The target is an archaeal DUF504 domain-containing protein.

Target sequence: MAKKGVIEEIFSKARFADDAKKYTILYRDFKKIKETTLPEFIKESNNFQTIPITRIEIIKKNHRILFEKNRQRSD

Starting minibinder sequence: SPDGFDEPETQRRIEAFAARLVARMLRKNPGASREELRRLIYEAHKVNVDAMYRELGITSPAARRIAAVLFQLGLFYLVFKDRPDQ

In silico complex, binder last:
């Protein structure tokens, strides 16, 4: 489906063409949603091993939502 | 950094390795959709990551994990940098 690789596509732009620190990652940790920056997420997850990218619920840049896992297809 | 990943040279070598693969991928798959390109990137990463380690002399497991992430993101960047999201 269209969702596979979308997060990596966003992360690639953040890493190579933008300031990764401006990207906010909201991810599920058991029953809680945690919020961190992209560089911190990579560090905390040990490069996506202990926290896979499938746990990511929302990616934002500043105030704009770039990815939302539970979004209805209304676009 | 003991593994050299703060070095512009190491990142540049990973990007150069990825660039050769991307050029080949795009030539062989004209008109591929975004979804097809994402799948091809995953395949190219899987098939070539060990060769990337060997060519760049990356031996430690910790350095390899970092390099593999940079390689994957580099492939995505190089494929999509000139392709606006539709």

All structures and binding outcomes here come from prediction, not from measurement.

Problem: What happens to predicted affinity when Q11K is introduced into the binder?

Solution: It rises. On helix 1, Q11 hydrogen-bonds to target R15. The lysine instead lies against target R15 and F16, while binder Y77 gains contact with target S12 and A17. The added packing may outweigh the cost of a positive charge near R15. This mutant becomes the parent sequence.

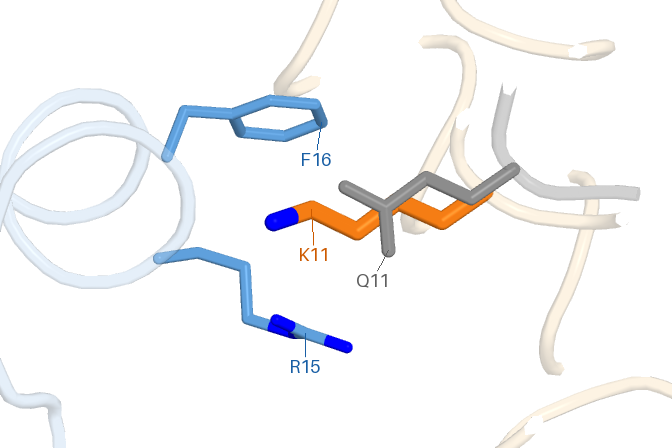
Q11K, with the old side chain gray, the new one orange, and target R15 and F16 blue. The close-ups each come from a single predicted structure, whose polar contacts are dashed; a bond that most other predictions lack is treated as absent in the text.

Problem: Might the F76W mutant be expected to bind more poorly?

Solution: Yes, poorer binding is expected. Either ring on helix 3 touches target G5, E8 and E9, but with tryptophan, binder R38 loses its salt bridge to E9 and its contact with G5. The bigger ring may disturb its neighbours. F76 stays.

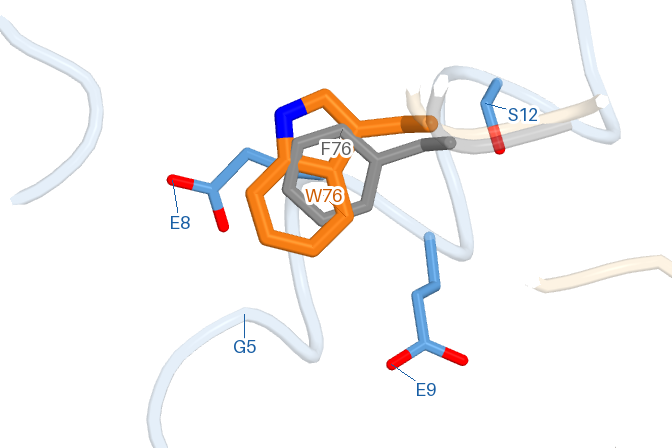
F76W beside target G5, E8, E9 and S12.

Problem: Does F76M bring about stronger binding than that of the parent sequence?

Solution: No, predicted binding weakens sharply. The mutant cannot be placed reliably on the target, so its contacts are unknown. A flexible methionine is probably a poor substitute for the flat ring over target G5, E8 and E9.

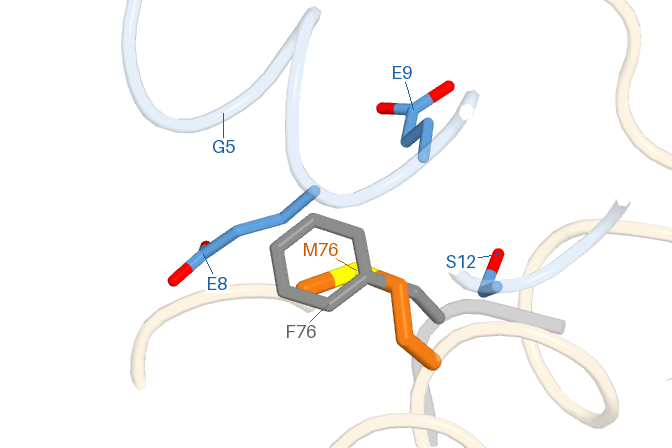
F76M with target G5, E8, E9 and S12.

Problem: Is L70K likely to strengthen binding?

Solution: No, it is predicted to weaken it greatly. L70 on helix 3 rests against target R15, and no convincing complex emerges with lysine. Lost hydrophobic packing and repulsion from R15 are plausible causes.

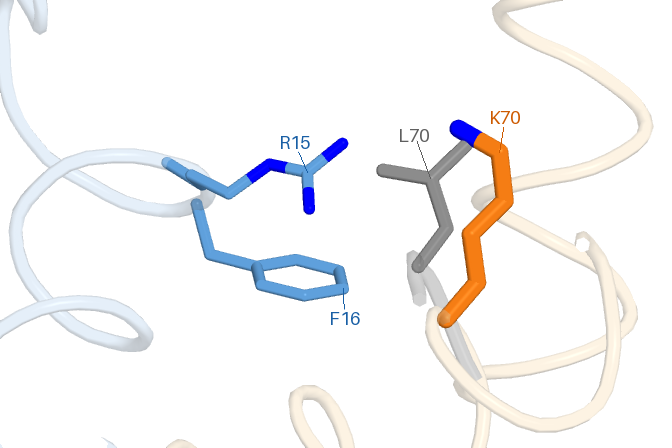
L70K with target R15 and F16.

Problem: What does L70I do to modelled affinity?

Solution: It lowers it. Where leucine packs against target R15, isoleucine only grazes R15 and F16, and binder K11, R65 and Y77 also lose contacts. Shape seems to matter here as well as hydrophobicity, and L70 remains.

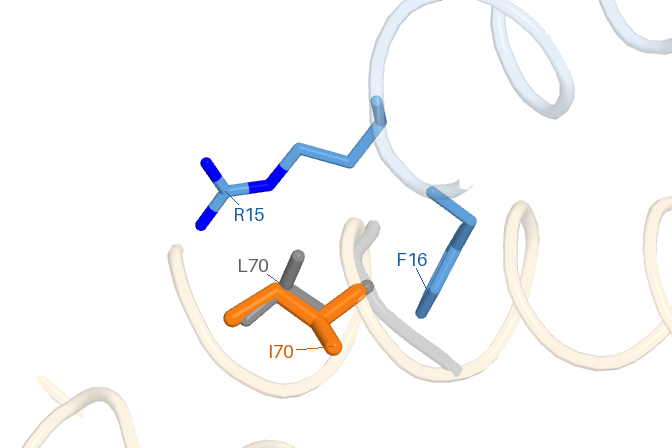
L70I near target R15 and F16.

Problem: What happens to affinity when Y42R is introduced?

Solution: Predicted affinity rises. Y42 on helix 2 touches target K4 and G5 and hydrogen-bonds to E8 and the G5 backbone. Arginine forms a salt bridge with target E8, and binder Q72 gains a hydrogen bond to the same glutamate. Pairing with this acid apparently repays both the lost packing and the positive charge near target K4. Y42R joins the parent sequence.

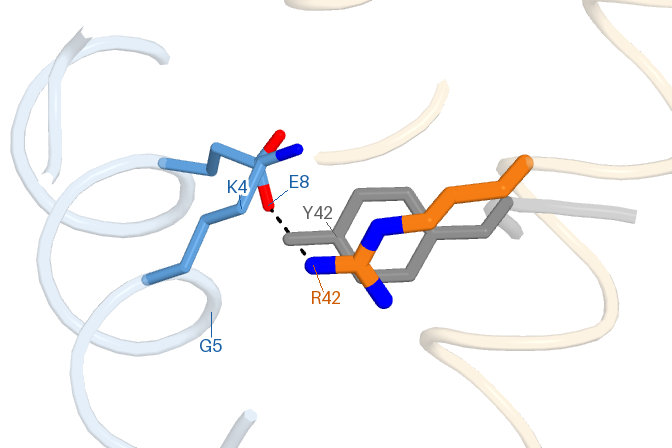
Y42R beside target K4, G5 and E8.

Problem: Might the Q72Y mutant bind the target more poorly?

Solution: Yes, much poorer binding is expected. On helix 3, tyrosine keeps glutamine's hydrogen bond to target E8 and adds packing against it. However, binder R42 loses its salt bridge to E8, and binder K11 its hydrogen bond to the target R15 backbone. The ring may crowd out a more valuable partner for E8, and Q72 is kept.

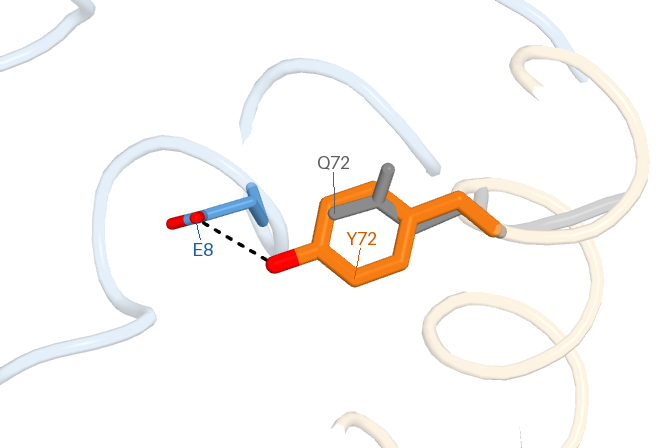
Q72Y next to target E8.

Problem: Does L73A give stronger binding than the parent sequence shows?

Solution: No, computed binding is far weaker. L73 on helix 3 spans target F11, S12, R15 and F16, whereas alanine reaches only S12 and F16. Binder Q72 also loses its hydrogen bond to target E8. The small side chain probably leaves a hollow in the interface.

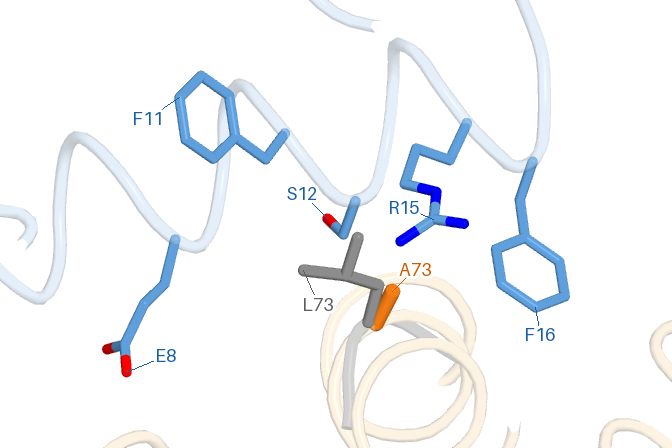
L73A among target E8, F11, S12, R15 and F16.

Problem: Is V69T likely to strengthen binding?

Solution: Yes, that is the prediction. V69 on helix 3 sits against N47 and F48 in a target loop. Threonine, similar in shape, preserves both contacts and adds a hydrogen bond to N47, which likely explains the gain. The mutation is carried forward.

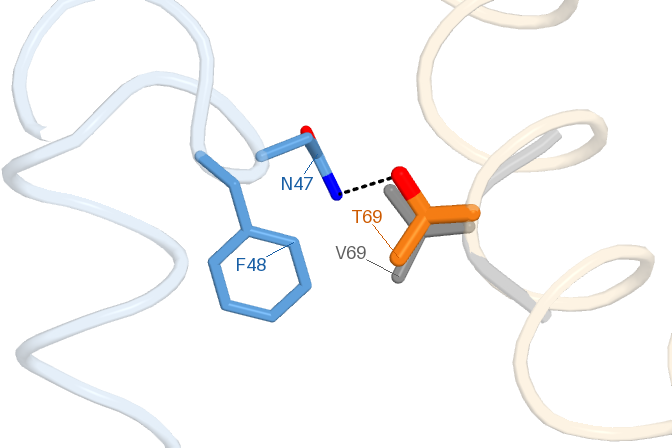
V69T beside target N47 and F48.

Problem: What does R38L do to affinity for the target?

Solution: It is predicted to lower it. R38 on helix 2 touches target G5 and forms a salt bridge with E9, while leucine meets only target K4. Binder R34 picks up contacts with target K3 and K4, but these apparently cannot replace the charge pair and the hydrogen bond that binder Q72 loses to target E8.

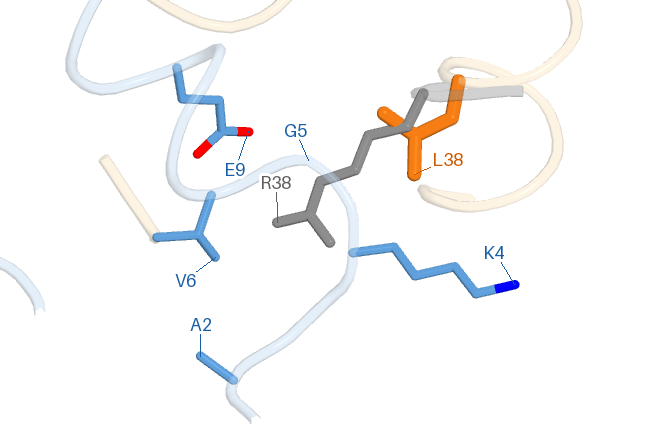
R38L with target A2, K4, G5, V6 and E9.

Problem: What happens to affinity when the binder carries R65L?

Solution: Modelled affinity rises. R65 on helix 3 contacts target N46 and Q49, and leucine adds N47 to these. A compact nonpolar side chain may fit this loop more snugly, though a new salt bridge between binder D85 and target K13 could also contribute. R65L enters the parent sequence.

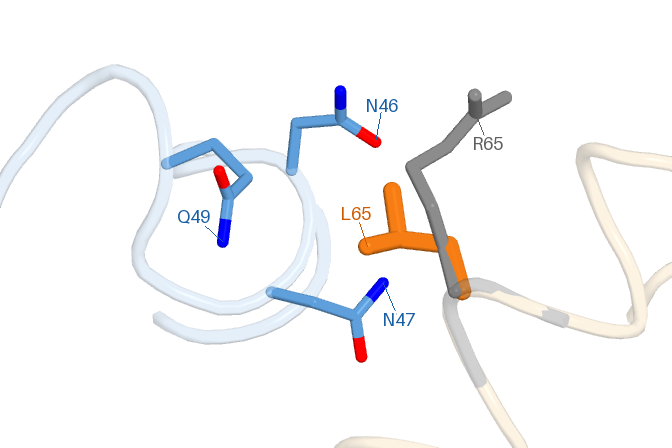
R65L beside target N46, N47 and Q49.

Problem: Might the E15D mutant be expected to bind more poorly?

Solution: Yes, far poorer binding is predicted. E15 on helix 1 leans on target F16, and with aspartate no dependable binding arrangement appears. Since the charge is unchanged, glutamate's extra length is probably what counts.

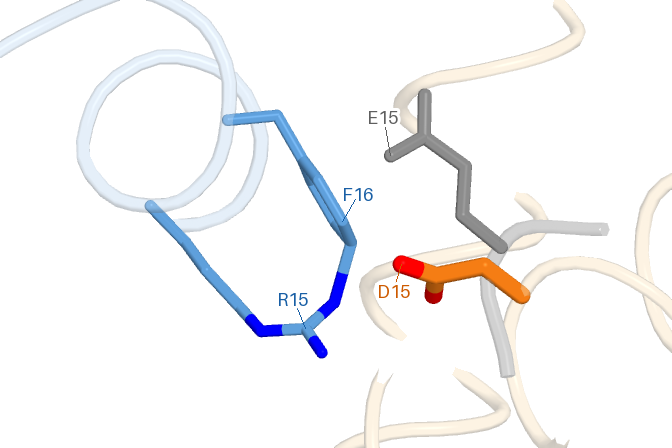
E15D with target R15 and F16.

Problem: Does E7K bring about stronger binding?

Solution: No, predicted binding weakens. E7 on helix 1 forms a salt bridge with target R15, whereas lysine finds no consistent partner on the target. Reversing the charge presumably removes a useful attraction, and E7 stays.

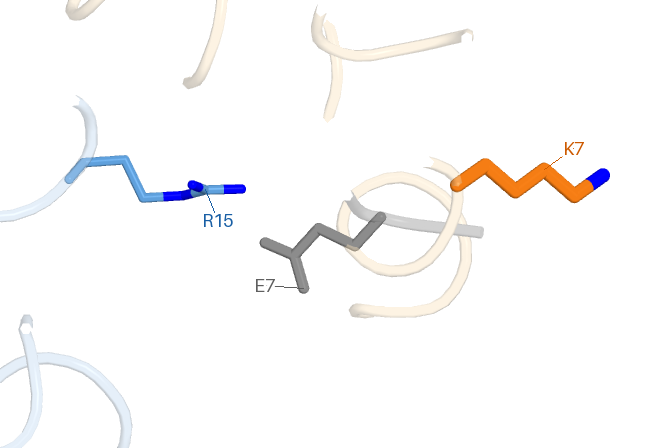
E7K with target R15.

Problem: Is L65S likely to strengthen binding?

Solution: No, it is expected to weaken it. Serine trades leucine's packing against target N46, N47 and Q49 for a hydrogen bond to Q49, and binder T69 loses its hydrogen bond to N47. Although these loop residues are polar, covering them seems to be worth more at this position.

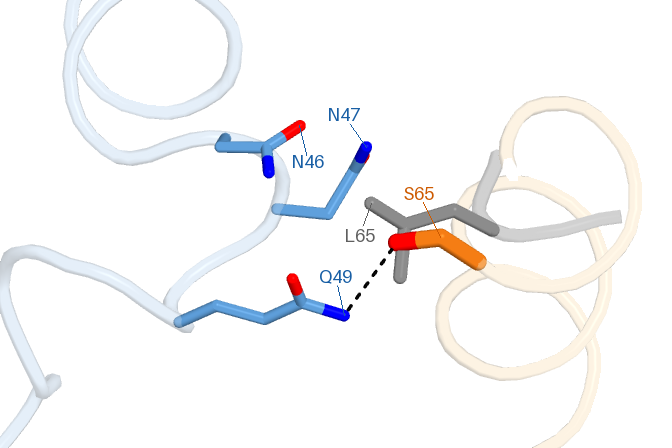
L65S near target N46, N47 and Q49.

Problem: What does F76S do to predicted affinity?

Solution: It lowers it greatly. In the current parent sequence F76 lies against target E8, and the serine mutant yields no trustworthy complex. Taken with tryptophan and methionine, this suggests a site suited to phenylalanine's particular size and shape.

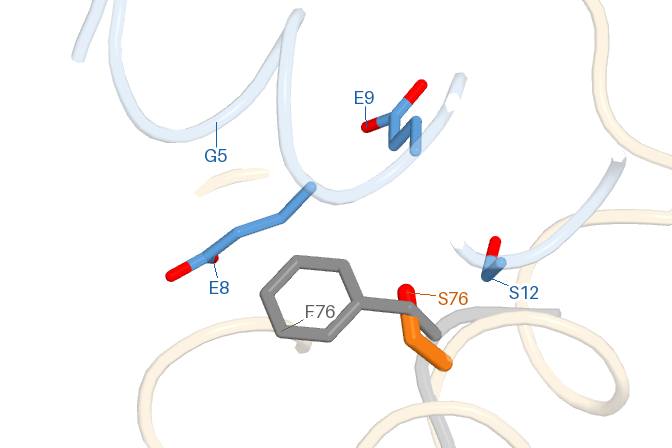
F76S with target G5, E8, E9 and S12.

Problem: What happens to affinity when R38Y is introduced?

Solution: Computed affinity falls steeply. Arginine contacts target G5 and pairs with E9, but the mutant's placement is too uncertain to assign contacts. Like leucine, tyrosine lacks the positive charge, and its bulky ring may be an added burden. R38 is retained.

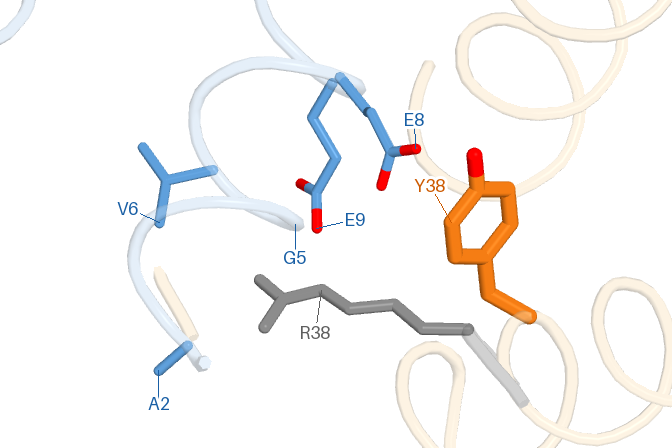
R38Y laid onto the parent sequence's pose, with target A2, G5, V6, E8 and E9.

The best design overall carries Q11K/Y42R/R65L/V69T. Its interface is modelled with confidence, and it is predicted to bind far better than the starting design.

Final sequence: SPDGFDEPETKRRIEAFAARLVARMLRKNPGASREELRRLIREAHKVNVDAMYRELGITSPAARLIAATLFQLGLFYLVFKDRPDQ

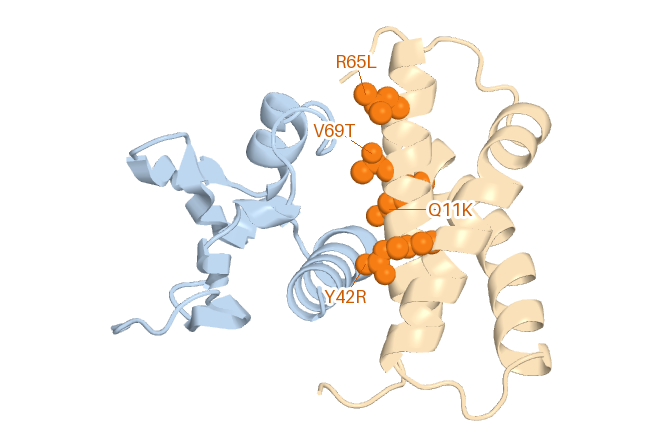
The final complex, with the target pale blue, the binder pale orange, and side chains that differ from the start as orange spheres.

What, then, does this target want from a binder? The predictions favor positive charges facing target E8 and E9, supplied by binder R42 and R38, with glutamine at binder position 72 sharing E8. They favor closely fitted hydrophobic side chains on helix 3: leucine at 70 and 73 against the target patch around R15, and phenylalanine at 76 against target E8. On helix 1, they favor an acid at 7 to pair with target R15, and the long side chains of K11 and E15 to reach target F16. Against the target loop from N46 to Q49, they favor leucine at binder position 65 for packing and threonine at 69 for packing plus a hydrogen bond.

The predictions disfavor shrinking or reshaping the fitted hydrophobic residues, shortening binder E15, placing lysine at 7 or 70, and introducing large rings where they cost a salt bridge.